# Substitutions in a nanobody against a Sen15 domain protein

The target is a tRNA-splicing endonuclease subunit Sen15 domain-containing protein from Agaricomycetes.

Target sequence: MNQHPSYTVLEPLMAKYPRASGSLFQAYNDIVYAQEWCDVEVVDLEKCARGAIKGRKKSSNVDMHIVPCTLSEKLSTQLLNDAFVSLGEPSEIYLATTSEDASIVYYKISTGIVKPPM

Starting nanobody, numbered sequentially along the chain: QVQLQESGGGLVQAGGSLRLSCTTSGRTSNIAIVSWFRQAPGEEREFVGAIFLLGGRTYYADSVKGRFTISRDNAKNTFYLQMNSLKTEDTAVYYCAAVDLPRGGLGEDSAQYWGQGTQVTVSS

Here is the predicted structure of the unmutated complex.
């Protein structure tokens, strides 16, 4: 039986969030196989209707948080706030923006860009 | 490079059953997922279910879980959507679609190849 290893890990979240499954699959493969990060796990961001990726670069002991999205997707400040809250209020997250040709660009988003509570 | 053709649509009474077919042809070696979608008049296209070609696992939208089953017949290059306990809300044009390995997703944005669609009408 021949399986792509990423599907074994990702299938539950891909099935839960079909619209976000392509960007999750593409970001996960980049993080795990192209960049070879350590201690990679997927996280269910229910309020954002997507999976996210947590892990560390080989040369780092700092956990990083990756939120996949597509290039055509319009992200709101509410979605970004929900991602920060759901991920435990890290100082920063990385948006992994994917395109139709499977290319991916990462954007660093820091807490200073989200609305403060009123 | 990959061609898909749906068949088996038609008129059926609520509570009834219908089986749709999606016949594939062409260069299918890098296809990872075959998915079913549906679109009712005036609505957005909706994910129904999918089968992963390697391993054969299936997944379904909550609205059809327990009532619809996807299966595959490799000898006929055909995927089936068995629809049981049909409701009037299931009335739609049903599409099969194929996703290649680099794209890998279940949503319509990941689908590279589409069939023409087949109408299913469920009467009360």
């Amino acid at each position: 039986m021949n399986q792509h290893p990423s599907y074994t890990v990702l299938e539950p979240l891909m099935a839960k969030y079909p619209r976000a499954s392509g960007s999750l699959f593409q970001a996960y493969n980049d993080i795990v196989y192209a960049q070879e990060w350590c201690d990679v796990e997927v996280v269910d961001l229910e309020k954002c209707a997507r999976g996210a990726i947590k892990g560390r670069k080989k040369s780092s002991n700092v956990d990083m948080h990756i939120v996949p999205c597509t290039l055509s997707e319009k992200l709101s400040t509410q979605l970004l706030n929900d991602a920060f809250v759901s991920l435990g209020e890290p100082s920063e997250i990385y948006l992994a923006t994917t395109s139709e040709d499977a290319s991916i660009v990462y954007y660093k988003i820091s807490t200073g860009i989200v609305k403060p509570p009123m | 490079q990959v061609q898909l053709q749906e068949s088996g649509g038609g008129l059926v009474q609520a509570g009834g059953s219908l089986r749709l077919s999606c016949t594939t042809s062409g260069r299918t070696s890098n296809i990872a997922i075959v998915s079913w979608f549906r679109q009712a008049p005036g609505e957005e296209r909706e994910f129904v279910g999918a089968i992963f070609l390697l391993g054969g696992r299936t997944y379904y939208a909550d609205s059809v879980k327990g009532r619809f089953t996807i299966s595959r017949d490799n000898a006929k290059n055909t995927f089936y959507l068995q629809m049981n306990s049909l409701k009037t809300e299931d009335t739609a044009v049903y599409y099969c679609a194929a996703v290649d390995l680099p794209r890998g997703g279940l949503g319509e944005d990941s689908a590279q190849y589409w069939g023409q669609g087949t109408q299913v009408t469920v009467s009360s």

All structures and binding effects here are model predictions, and experiments might show something different.

## Step 1: R to F at position 57

Binding after R to F at position 57 is predicted to be far worse than that of the running best, the starting design. In CDR2, R57 forms a salt bridge with target E11, whereas the variant has no reliable pose. An aromatic ring is probably a poor neighbor for that carboxylate.

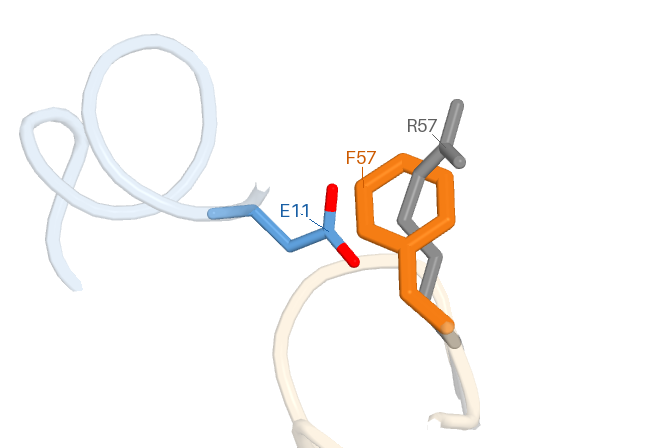
R to F at position 57 beside target E11, with the old side chain gray, the new one orange and target residues blue. Here and below, any dashes link polar atoms that lie close in one sampled model; the text counts only contacts that most of the models share.

## Step 2: G to S at position 104

G to S at position 104 yields a binder expected to grip far less firmly than the running best. The backbone of this CDR3 glycine hydrogen-bonds to target Y7; with serine, the nanobody's placement becomes uncertain. There may be no room for a side chain.

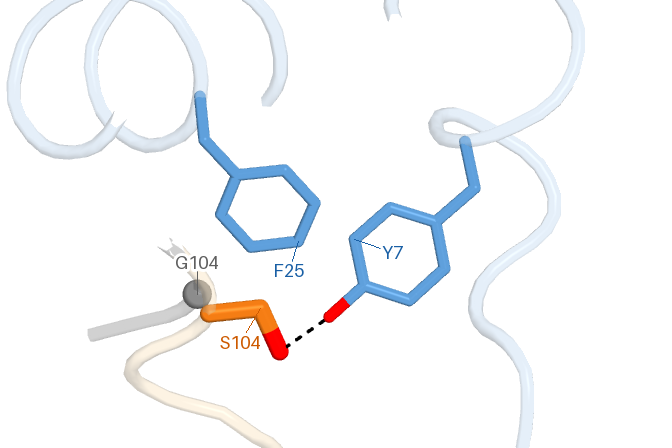
G to S at position 104, with target Y7 and F25.

## Step 3: L to W at position 106

For L to W at position 106, the predicted verdict against the running best is strongly unfavorable. L106 in CDR3 lies against target M14, A15, P18 and S21, with a backbone hydrogen bond to S21. No dependable complex emerges with tryptophan, which is probably too large for this mostly nonpolar patch.

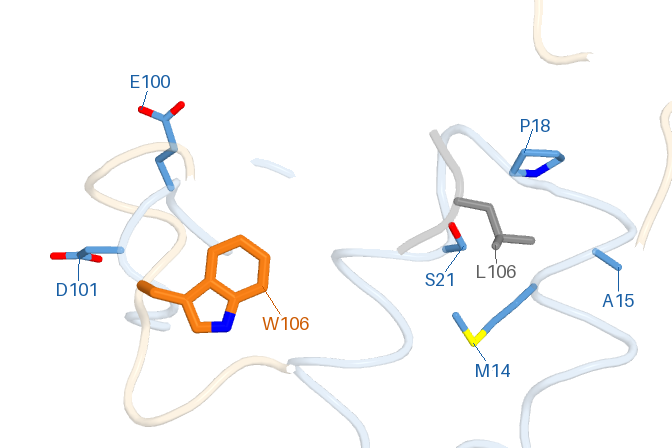
L to W at position 106, laid onto the earlier design's pose, with target M14, A15, P18 and S21.

## Step 4: L to I at position 101

With L to I at position 101, computed binding is down against the running best. L101 in CDR3 rests on target H4, but the variant's contacts are uncertain. Since the two residues are the same size, branching next to the backbone may be the difficulty.

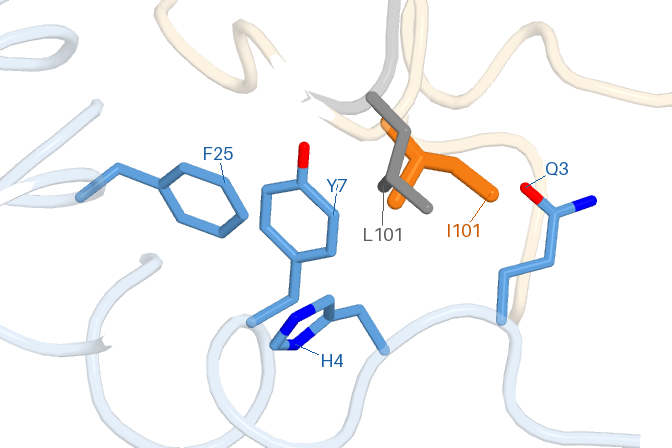
L to I at position 101, with target Q3, H4, Y7 and F25.

## Step 5: A to W at position 32

Modelled binding after A to W at position 32 is far worse than that of the running best. The methyl of A32 in CDR1 sits against target Y7. The variant has no convincing pose, suggesting that an indole crowds this contact.

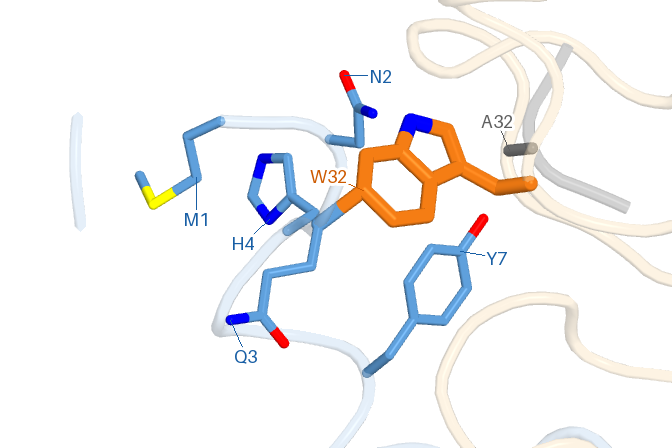
A to W at position 32, with target M1 through H4 and Y7.

## Step 6: G to A at position 104

G to A at position 104 gives a much weaker predicted grip than the running best. The glycine's backbone bond to target Y7 gives way to an uncertain interface. Even a methyl is costly, which points to tight space or a backbone conformation that favors glycine.

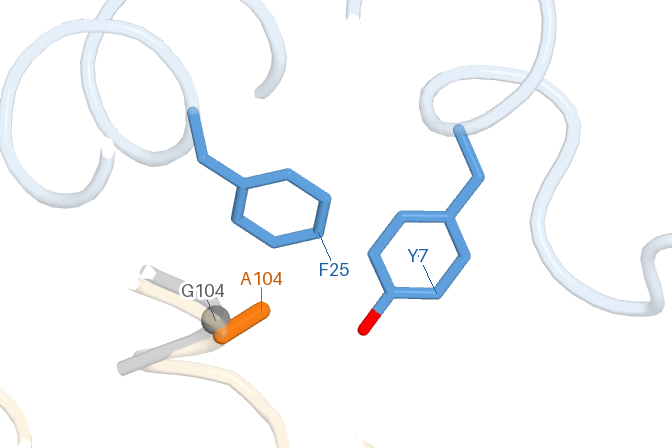
G to A at position 104, with target Y7 and F25.

## Step 7: G to S at position 105

The computed verdict on G to S at position 105 is heavily unfavorable relative to the running best. G105 in CDR3 only grazes target M14, S21 and G22, yet the variant cannot be placed reliably. Such light contacts explain little; the loop's shape may depend on this glycine too.

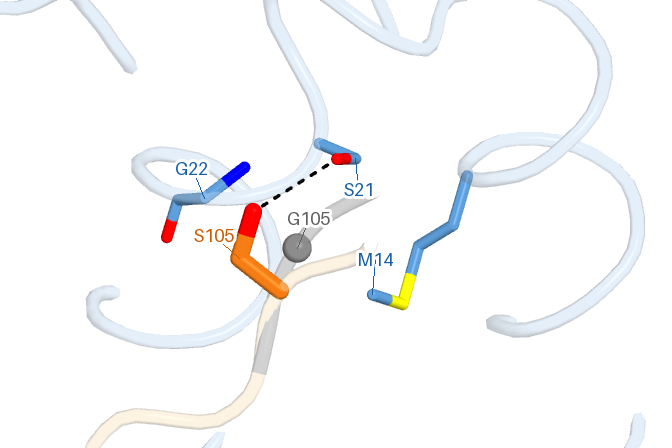
G to S at position 105, with target M14, S21 and G22.

## Step 8: E to P at position 108

E to P at position 108 leaves predicted binding roughly flat against the running best. E108 in CDR3 has no persistent target contact, and proline merely brushes target R19, while binder L106 loses its packing against target S21. This side chain seems to contribute little, and the glutamate stays.

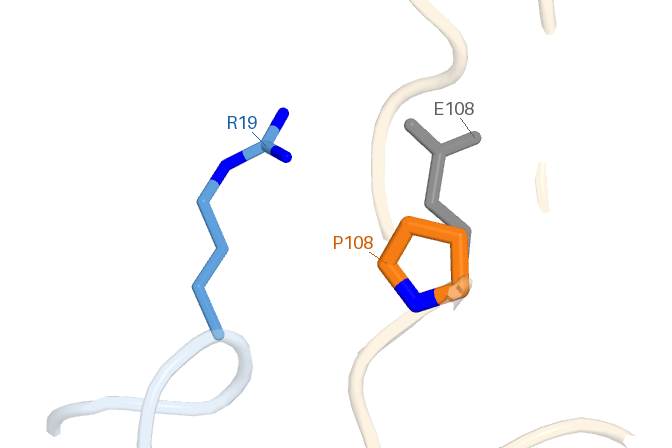
E to P at position 108, with target R19.

## Step 9: S to L at position 110

Binding after S to L at position 110 is expected to be far worse than that of the running best. S110 in CDR3 lightly touches target G22, and leucine leaves the binding mode unresolved. A larger side chain may not fit so near the target helix.

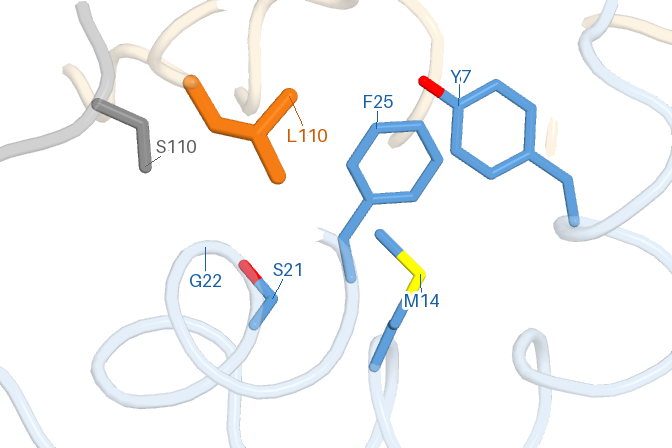
S to L at position 110, with target Y7, M14, S21, G22 and F25.

## Step 10: R to K at position 103

R to K at position 103 yields a binder predicted to hold about as firmly as the running best. This CDR3 residue keeps its backbone hydrogen bond to target Q26 and now packs against target E100, forming a salt bridge and a hydrogen bond to its backbone. Binder L101 gains packing with target F25, while binder L106 loses it with target S21. The added contacts bring no clear advantage, and arginine stays.

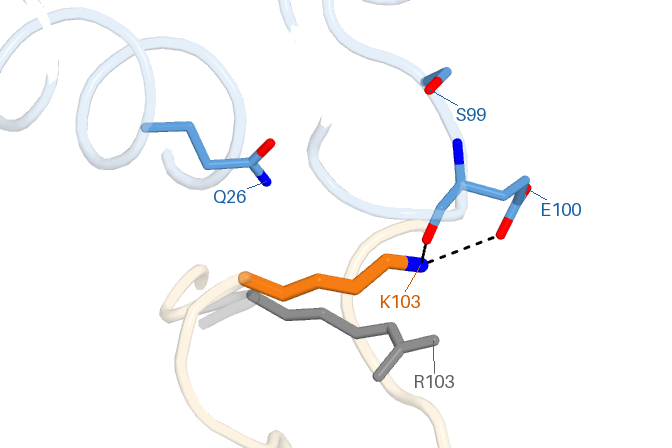
R to K at position 103, with target Q26, S99 and E100.

## Step 11: R to S at position 57

For R to S at position 57, the modelled verdict against the running best is neutral. Serine scarcely reaches target E11, so the salt bridge appears dispensable, and the penalty in step 1 more likely comes from adding the ring. The substitution is not kept.

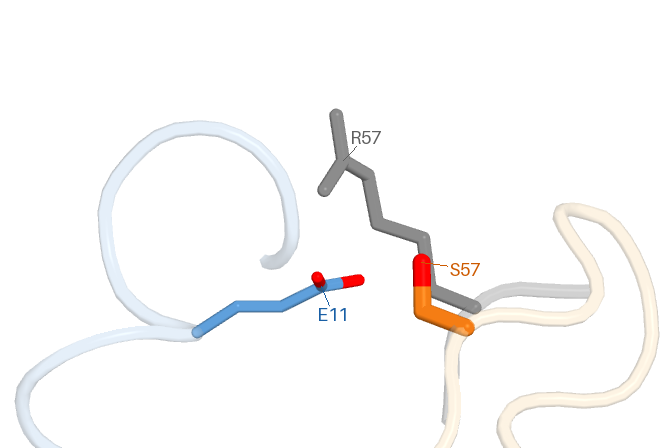
R to S at position 57, with target E11.

## Step 12: G to D at position 107

With G to D at position 107, predicted binding is sharply up on the running best. This CDR3 position retains its main-chain hydrogen bond with the backbone of target P18. Aspartate adds packing against target R19, a backbone hydrogen bond to target S21 and a hydrogen bond to the backbone of target G22. Binder F52 picks up target M14, while binder L106 lets go of target A15.

A carboxylate is a good partner for exposed backbone amides, so it plausibly anchors the loop to this helical stretch. The variant becomes the running best.

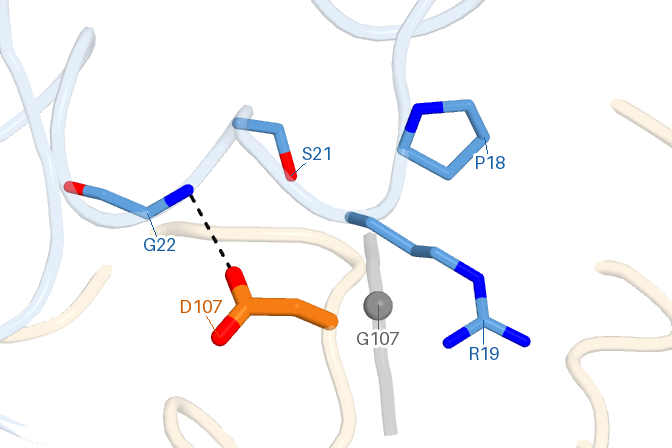
G to D at position 107, with target P18, R19, S21 and G22.

## Step 13: S to R at position 110

Computed binding after S to R at position 110 is far worse than that of the running best, which now carries D107. Serine just skims target G22; arginine gives no trustworthy pose. With both a nonpolar and a charged replacement faring badly, size is the likely common cause.

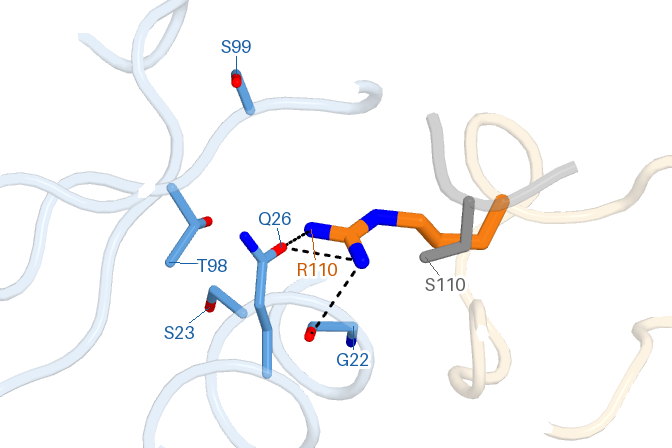
S to R at position 110, with target G22, S23, Q26, T98 and S99.

## Step 14: G to A at position 104, alongside D107

G to A at position 104 yields a binder expected to hold far less firmly than the running best. As in step 6, glycine's backbone bonds to target Y7 and the alanine variant cannot be positioned with confidence. D107 apparently does not make up for losing this glycine.

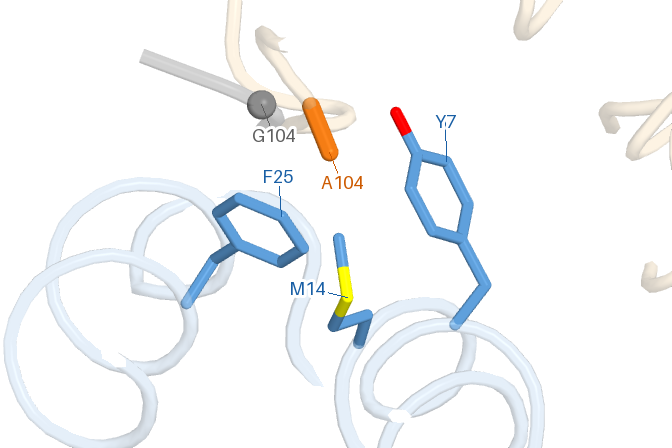
G to A at position 104, with target Y7, M14 and F25.

## Step 15: A to W at position 32, alongside D107

The predicted verdict on A to W at position 32 is unfavorable against the running best. Tryptophan trades alanine's contact with target Y7 for target H4 and F25, and binder D109 gains a hydrogen bond to target S72. However, binder I33 and F52 lose their packing against target Y7 and E11, respectively, and binder E44 loses a salt bridge to target R19. Accommodating the ring seems to shift the wider interface, and alanine stays.

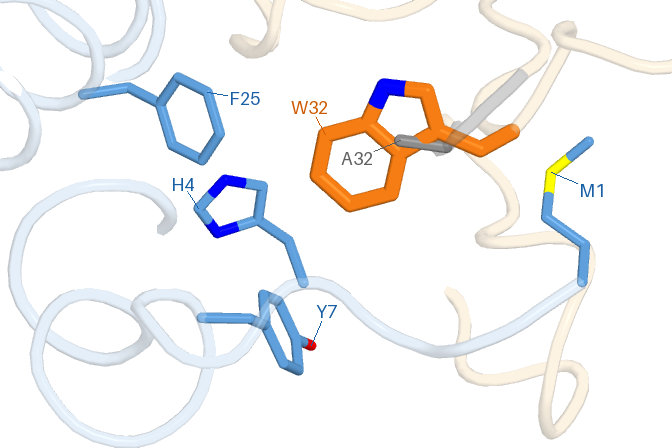
A to W at position 32, with target M1, H4, Y7 and F25.

## Step 16: L to Y at position 101

L to Y at position 101 moves modelled binding up from the running best. Leucine by now only brushes target F25, whereas tyrosine lies against target N2, H4 and Y7. The backbone hydrogen bond to target Y7 passes from binder G104 to R103, which loses its bond to the backbone of target E100. Binder L106 regains target A15, and binder D107 adds a hydrogen bond to target S21.

The longer, flat side chain probably matches the target's histidine and tyrosine rings better. Y101 is carried forward.

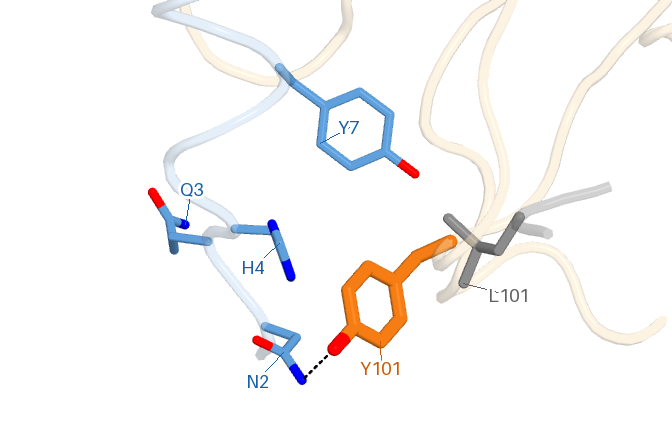
L to Y at position 101, with target N2, Q3, H4 and Y7.

## Step 17: G to S at position 55

Binding after G to S at position 55 is predicted to be better than that of the running best. G55 in CDR2 makes no lasting target contact, but serine hydrogen-bonds to target E11, and binder R103 recovers its bond to the backbone of target E100. A small hydroxyl donor suits a carboxylate, which may account for the gain. S55 joins the running best.

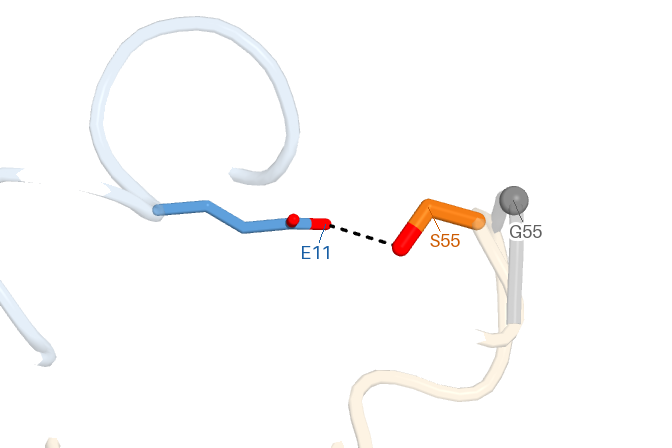
G to S at position 55, with target E11.

## Step 18: L to I at position 106

L to I at position 106 gives a computed grip about as firm as that of the running best. Isoleucine keeps the packing against target M14 and P18 and the backbone bond to target S21, but loses target A15. Binder R57 gains packing against target E11. The patch seems to tolerate a new shape at the same size, and leucine stays.

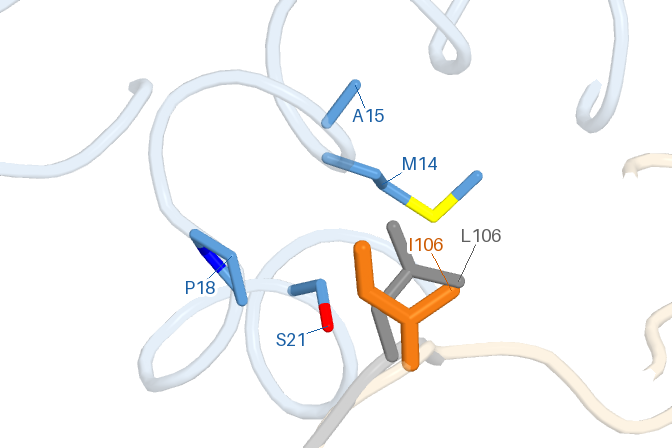
L to I at position 106, with target M14, A15, P18 and S21.

## The design with S55, Y101 and D107

The best design overall is that of step 17, predicted to bind far better than the start.

Final sequence: QVQLQESGGGLVQAGGSLRLSCTTSGRTSNIAIVSWFRQAPGEEREFVGAIFLLSGRTYYADSVKGRFTISRDNAKNTFYLQMNSLKTEDTAVYYCAAVDYPRGGLDEDSAQYWGQGTQVTVSS

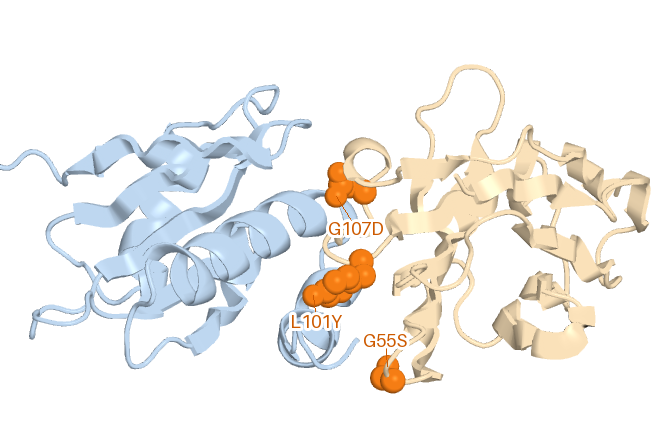
The final complex, with the target pale blue, the binder pale orange and side chains that differ from the start as orange spheres.

## What this target wants from a binder

The predictions favor a CDR3 fitted closely to target residues M14 through G22, with leucine or isoleucine at binder position 106 and a hydrogen-bonding aspartate at 107. Framework F47 and E44 support it at target P18 and R19. Near the target's N terminus, they favor tyrosine at binder position 101, which in the final design meets target M1, H4 and Y7, while binder A32 and I33 also cover Y7. Target E11 appears best served by polar partners such as binder S55 and Y59, with arginine or serine acceptable at 57.

The predictions argue against replacing binder G104 or G105, enlarging S110, or introducing tryptophan at 32 or 106, phenylalanine at 57 or isoleucine at 101. Fit seems to count for more than charge pairing here, since neither gaining a salt bridge at 103 nor losing one at 57 appreciably changes predicted binding.